The binder, a nanobody, covers a short helix near the C-terminus of the 4-fold beta flower protein from Actinomycetes, along with the neighbouring loops. This surface mixes exposed hydrophobic side chains with charged ones. All structures and binding effects described here are inferred by computation, not observed in experiments.

Target sequence: MVETTLYNKNGTPQAYIASDGETIYTWDGQAVAYISDGRVFGWNGCHLGWWQDGIVYDGSGSRVGFIGQRCPVVRSISPIKSIKSIRSIKSIRSVPSVRPVLSLGSSQLDLREFLIAGA

Starting nanobody: QVQLVESGGGLVQAGGSLRLSCAASGRTDNILVIGWFRQAPGKERESVAAITWKGGLTHYADSVKGRFTISRDNSKNTVYLQMNSLKPEDTAVYYCAAFALTSYGSGSIKPYWGQGTQVTVSS

Backbone model:
């Protein structure tokens, strides 16, 4: 099973999707978010944004993170992953926001801060 | 609304230290994470360090790990960036940013930025 690197708009690898295809880790091994039914939730239950076609979108529908295939710029080399920490139990999800029009615009949020807001 | 005021920037010799402060006010109960960004002339603004508002989980850019420490004073709604072993490459305007929910149940996260503080590291 392949783990997938997530890059920010500058091509910096800031997180990865685990082999389950849904859990998002930072490089230090912390589970911070997960993908469910095209939505990105934090471990704290907050609805952070949206997932479609290898792109993470913020709450307003702007692009905040990319798999390598979808990254619009040259990518930096990924760091070595730390051993995954034991995951805590996820908090109860908030009610998801209404899905916005997904756009080609870049988010003003950086992917790292976007994801750890959910931790 | 969240307001952020940075302080502590200045001129320092290479190898020296500075501590930046970011005082948060307003709707601070909506903050999820707060952090520091920097922008050198001619470069894109980049993330430096971040700390979760609750729980104190920290993250750092690779270029600053081991040299910079982010911390929060819970009693003062103030976040600090301790910068040690400064290099000329650290010269930039440093911005504090808070990422906060705008309303209940929406999941929208909006950034709130300070005005920035200049850090200049001379050789």
């Amino acid at each position: 099973m392949v783990e997938t690197t997530l890059y920010n708009k500058n091509g910096t690898p800031q997180a990865y999707i685990a082999s389950d295809g849904e859990t998002i880790y930072t490089w230090d091994g912390q589970a911070v978010a997960y993908i469910s039914d095209g939505r990105v939730f934090g471990w704290n239950g907050c609805h952070l944004g949206w997932w479609q076609d290898g792109i993470v979108y913020d709450g307003s529908g702007s692009r905040v993170g990319f798999i390598g295939q979808r990254c619009p710029v040259v990518r930096s080399i990924s760091p070595i992953k730390s051993i995954k920490s034991i995951r805590s139990i996820k908090s109860i999800r908030s009610v998801p926001s209404v899905r916005p029009v997904l756009s080609l615009g870049s988010s003003q949020l950086d992917l790292r801060e976007f994801l750890i807001a959910g931790a | 609304q969240v307001q952020l005021v940075e302080s502590g920037g200045g001129l320092v010799q290479a190898g020296g230290s500075l501590r930046l402060s970011c005082a948060a006010s307003g709707r601070t109960d909506n903050i999820l994470v707060i952090g520091w960004f920097r922008q050198a002339p001619g470069k894109e603004r980049e993330s430096v360090a971040a700390i979760t508002w609750k729980g104190g989980l920290t993250h750092y850019a690779d270029s600053v790990k081991g040299r910079f420490t982010i911390s929060r004073d819970n009693s003062k709604n103030t976040v600090y960036l301790q910068m040690n072993s400064l290099k000329p490459e650290d010269t930039a305007v440093y911005y504090c940013a808070a990422f906060a929910l705008t309303s209940y149940g929406s999941g929208s996260i909006k950034p709130y930025w300070g005005q920035g503080t200049q850090v200049t590291v001379s050789s």

Numbering runs sequentially along each chain and follows no antibody scheme. The target helix presents R112, E113, I116 and A117, which the binder meets with CDR1, CDR2 and framework residues. CDR3 also reaches the helix and covers target L109 and C46. The starting nanobody is the current lead until a mutant replaces it.

## Mutant 1

G105→E, in CDR3, is predicted to diminish binding. The glycine has no stable contact with the target, and the mutant cannot be placed reliably. Added charge or reduced loop flexibility may be responsible.

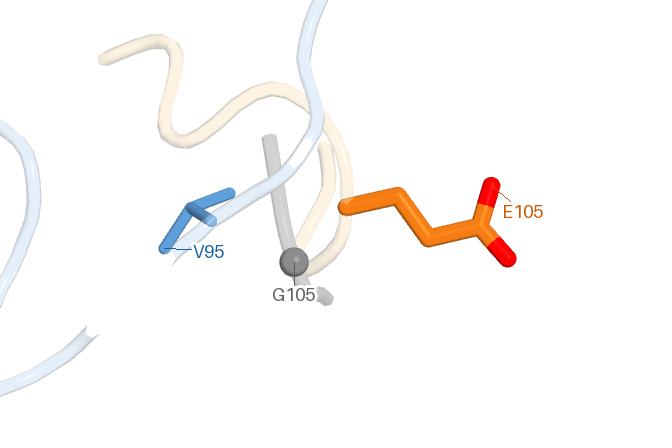
G105→E is shown with target V95, with the old side chain gray, the new one orange and target residues blue. Dashes in these pictures mark polar contacts in a single prediction; the text goes by what most predictions agree on, which may be fewer bonds.

## Mutant 2

L32→I in CDR1, L57→V in CDR2 and S106→A in CDR3 together underperform badly in silico. In the current lead, L32 rests on target A117 and L57 on target Q30, while S106 has no regular partner. Both leucines become β-branched residues, which may fit poorly, but the mutant's pose is uncertain and no edit is isolated.

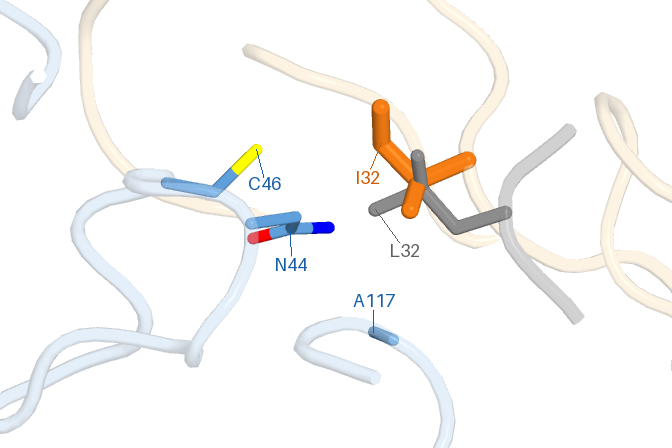
L32→I is shown with target N44, C46 and A117.

## Mutant 3

L32→F alone is expected to hurt greatly. Leucine lies against target A117, whereas phenylalanine yields no trustworthy complex. Hydrophobicity alone seems insufficient here, and a rigid ring may be too bulky.

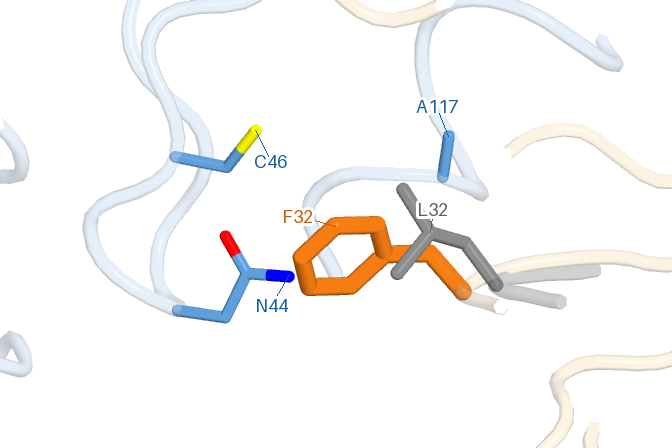
L32→F appears with target N44, C46 and A117.

## Mutant 4

Combining A50→E and L57→M in CDR2 with I109→T in CDR3 is predicted to be strongly deleterious. The original residues touch target E113, Q30 and L109, respectively, and the mutant has no dependable pose. Placing an acid beside an acid and a hydroxyl against a leucine could both be costly.

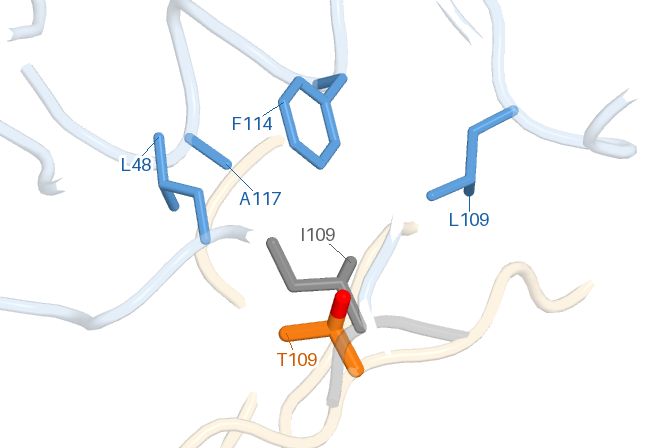
I109→T, overlaid on the earlier design's pose, is shown with target L48, L109, F114 and A117.

## Mutant 5

G105→D underperforms in silico. As with glutamate, there is no steady glycine contact to lose, yet the binder's placement becomes uncertain. The contacts do not explain either result.

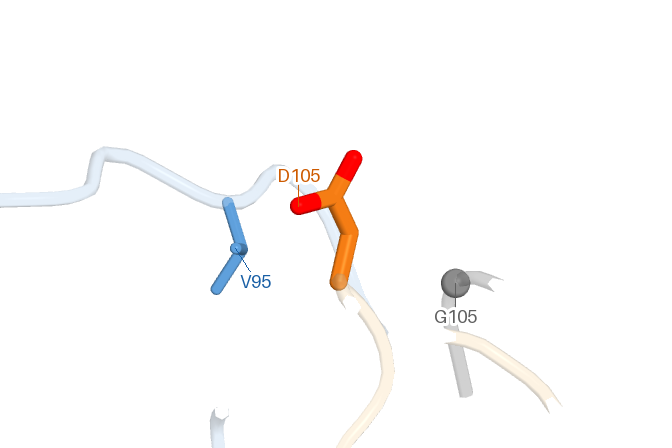
G105→D is drawn with target V95.

## Mutant 6

On its own, A50→E is predicted to diminish binding sharply. Alanine sits against target E113, and glutamate leaves no reliable pose, plausibly because the carboxylates repel each other. This edit could account for mutant 4, though that does not clear the other two.

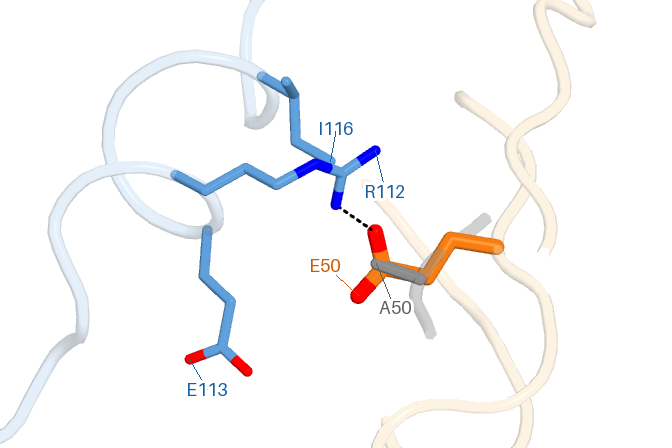
A50→E is shown with target R112, E113 and I116.

## Mutant 7

V33→A in CDR1, with S106→Y and P111→K in CDR3, is predicted to boost binding, and this mutant becomes the current lead. V33 covers target E113, I116 and A117, while the smaller alanine only grazes A117. Y106 reaches target P96, where serine had no partner. P111 lies on target L109, and its replacement, lysine, forms a salt bridge with target E113.

The binder also shifts. L32 gains target C46, H59 hydrogen-bonds to target R112, and the G105 backbone pairs with that of target H47. Framework F37 and S47 lose their contacts with target E113, and H59 leaves target T26. Charge pairing is an attractive explanation for the gain, but the three edits cannot be separated.

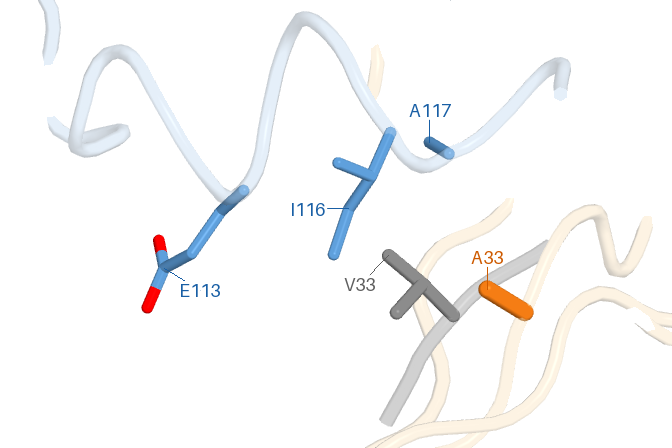
V33→A is shown with target E113, I116 and A117.

## Mutant 8

L32→M, with Y104→F and Y106→Q in CDR3, is expected to hurt. Methionine keeps leucine's contacts with target C46 and A117. F104 loses a faint contact with target R93, and Q106 merely brushes target S97 where tyrosine lay on P96. Binder S108 gains target G59, but the G105 bond to target H47 disappears. The CDR3 losses may matter most, although methionine is not tested alone.

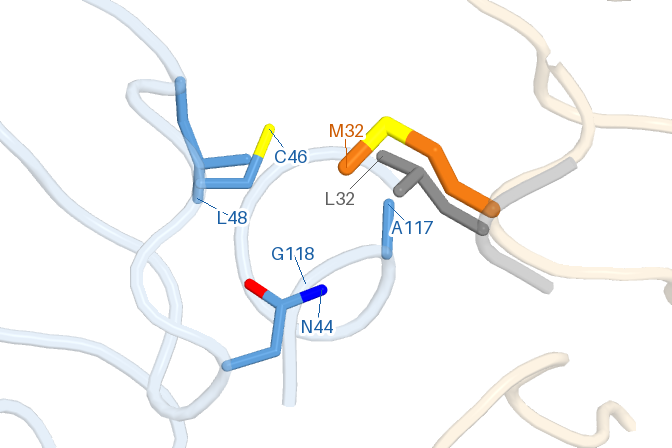
L32→M appears with target N44, C46, L48, A117 and G118.

## Mutant 9

G105→E, now made in the current lead, is predicted to be strongly deleterious. Here glycine shares a backbone hydrogen bond with target H47, and the mutant has no credible pose. An acidic side chain may disturb the loop shape that permits this close approach.

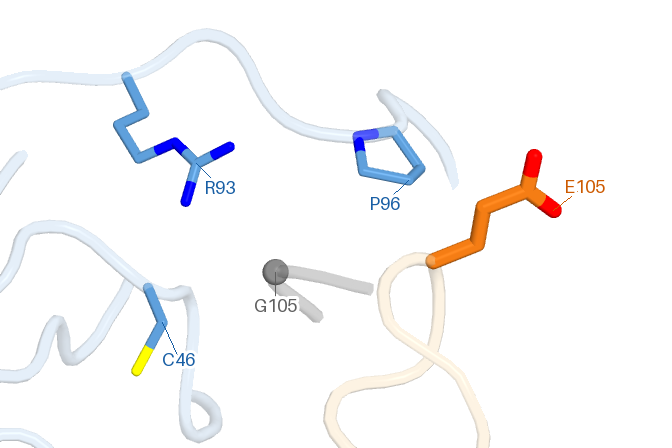
G105→E, overlaid on the earlier design's pose, is shown with target C46, R93 and P96.

## Mutant 10

L32→V underperforms by a wide margin in silico. Leucine spans target C46 and A117, whereas the valine mutant cannot be positioned with confidence. A shorter side chain that branches next to the backbone probably fills this space poorly.

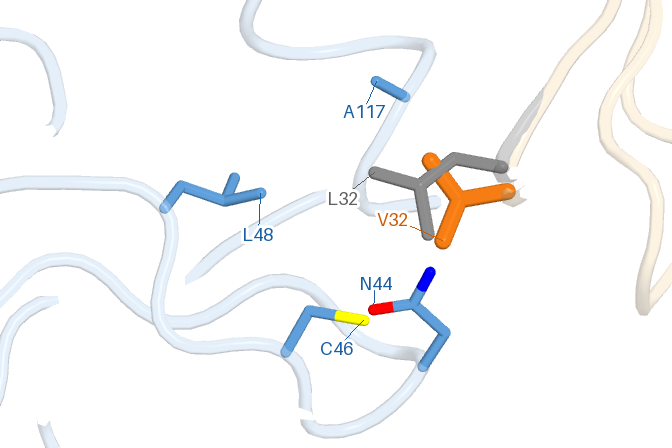
Binder L32→V is drawn with target N44, C46, L48 and A117.

## Mutant 11

Together, L57→I, G105→D and S108→G are predicted to diminish binding greatly. L57 touches target Q30, while CDR3 residues G105 and S108 hydrogen-bond to the backbone of target H47 and S60, respectively. No reliable pose remains. Losing the serine hydroxyl may contribute, and aspartate at 105 is already suspect from mutant 5.

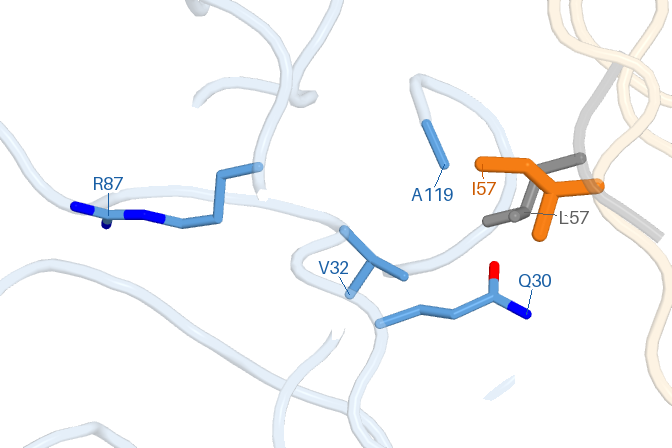
L57→I is shown with target Q30, V32, R87 and A119.

## Mutant 12

T52→Y, in CDR2, is expected to hurt severely. Threonine nestles against the target's terminal A119 and hydrogen-bonds to its backbone. With tyrosine the placement is unresolved, suggesting that the ring crowds the site or carries its hydroxyl too far out.

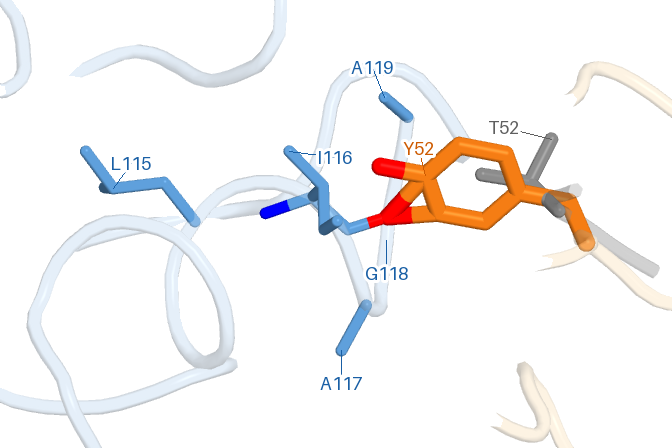
T52→Y appears with target L115, I116, A117, G118 and A119.

## Mutant 13

A50→I outperforms the current lead in silico and is carried forward. In the shifted pose alanine has no steady contact, while isoleucine lightly touches target E113 and I116. Binder F37 regains target E113, and T52 and H59 close onto target I116. The larger nonpolar side chain seems to fill a gap over the helix without the repulsion suspected for glutamate.

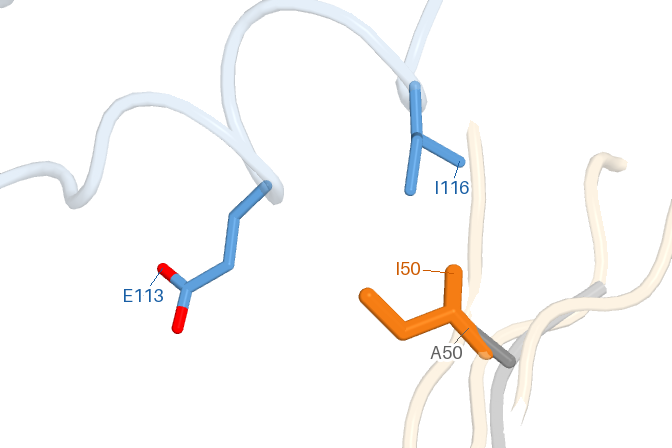
A50→I is shown with target E113 and I116.

## Mutant 14

In this background, L32→V is again predicted to be strongly deleterious. Valine keeps target A117 but no longer reaches C46. Although binder A33 gains target A117, T52 loses its hydrogen bond to target A119, and binder I109 leaves target F114. Shortening this side chain appears to unsettle other parts of the interface.

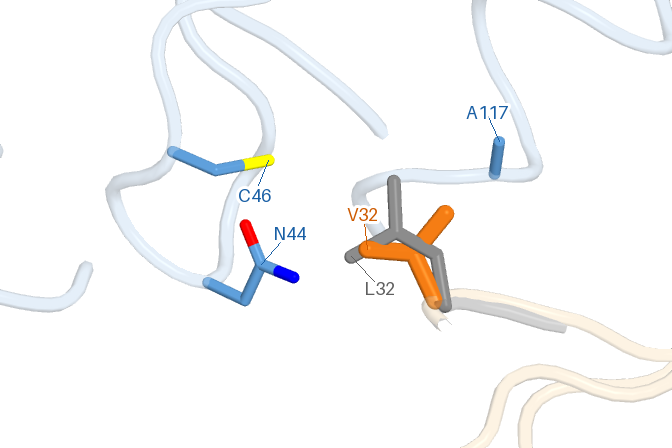
Binder L32→V is drawn with target N44, C46 and A117.

## Mutant 15

T52→L and L57→V, with G107→M in CDR3, underperform heavily in silico. Leucine at 52 still touches target I116 and A119 but has no hydroxyl for the hydrogen bond. V57 loses target A119 and scarcely reaches Q30. Where G107 skims target H47, L48 and G59, the M107 backbone bonds to target S97.

Binder Y106 gains target G59 and S60, and S108 gains G59, while L32 loses target C46 and I109 loses target F114. The new loop contacts apparently fail to offset the losses, though no single edit can be blamed.

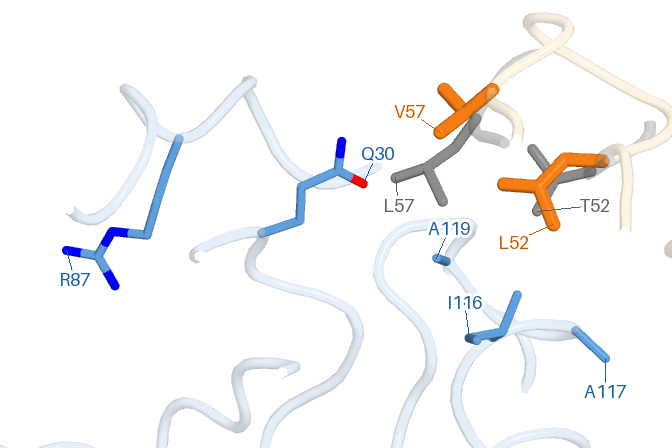
T52→L and L57→V are shown with target Q30, R87, I116, A117 and A119.

## Mutant 16

T52→S is predicted to be beneficial and joins the current lead. Serine preserves threonine's contacts with target I116 and A119, including the hydrogen bond. Binder A33 settles on target A117, and G55 gains a backbone hydrogen bond with target A119. Removing the methyl group may let CDR2 sit closer.

L32 loses target C46 and I109 loses target F114 here too, so those losses alone cannot explain mutants 14 and 15. The hydrogen bond from position 52 distinguishes these cases better.

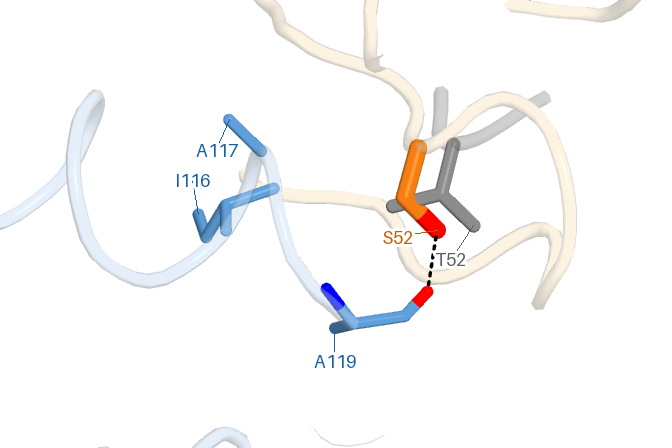
T52→S appears with target I116, A117 and A119.

## Mutant 17

G55→H, in CDR2, is expected to help and is kept. Glycine's backbone hydrogen bond with target A119 gives way to histidine packing against the same residue. The ring may cover the chain end well enough to outweigh the lost bond.

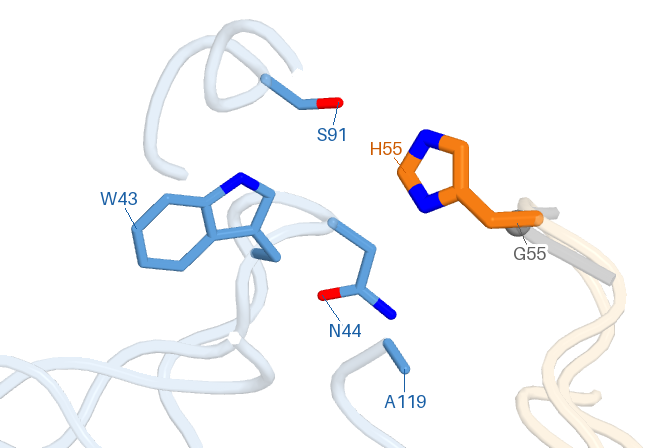
G55→H is shown with target W43, N44, S91 and A119.

## The design and its target

Mutant 17 is the best design overall and far outperforms the starting nanobody in silico, with a confidently predicted interface. It carries V33→A, A50→I, T52→S, G55→H, S106→Y and P111→K.

Final sequence: QVQLVESGGGLVQAGGSLRLSCAASGRTDNILAIGWFRQAPGKERESVAIISWKHGLTHYADSVKGRFTISRDNSKNTVYLQMNSLKPEDTAVYYCAAFALTSYGYGSIKKYWGQGTQVTVSS

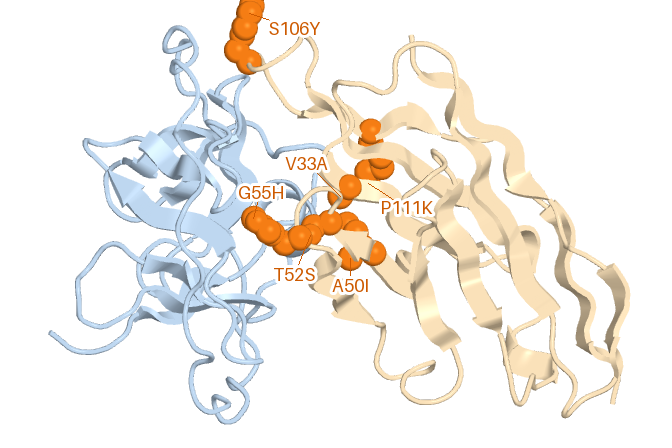
The final complex shows the target in pale blue, the binder in pale orange and side chains that differ from the start as orange spheres.

The predictions favor a binder that covers the target helix with well-fitted nonpolar side chains: L32 and A33 on target A117, and I50 and L57 on target I116. F99 and I109 extend this cover to target L109. The helix's charged residues take polar partners, with H59 bonding to target R112 and K111 pairing with target E113, although A33, Y106 and K111 are supported only as a group. At target A119, the preference is for a small hydroxyl side chain at binder position 52, with histidine at 55 alongside.

The predictions disfavor acids at binder positions 50 and 105, bulky residues at 52, and valine or phenylalanine in place of L32. Keeping L57 is also prudent, though its replacements are tested only alongside other edits.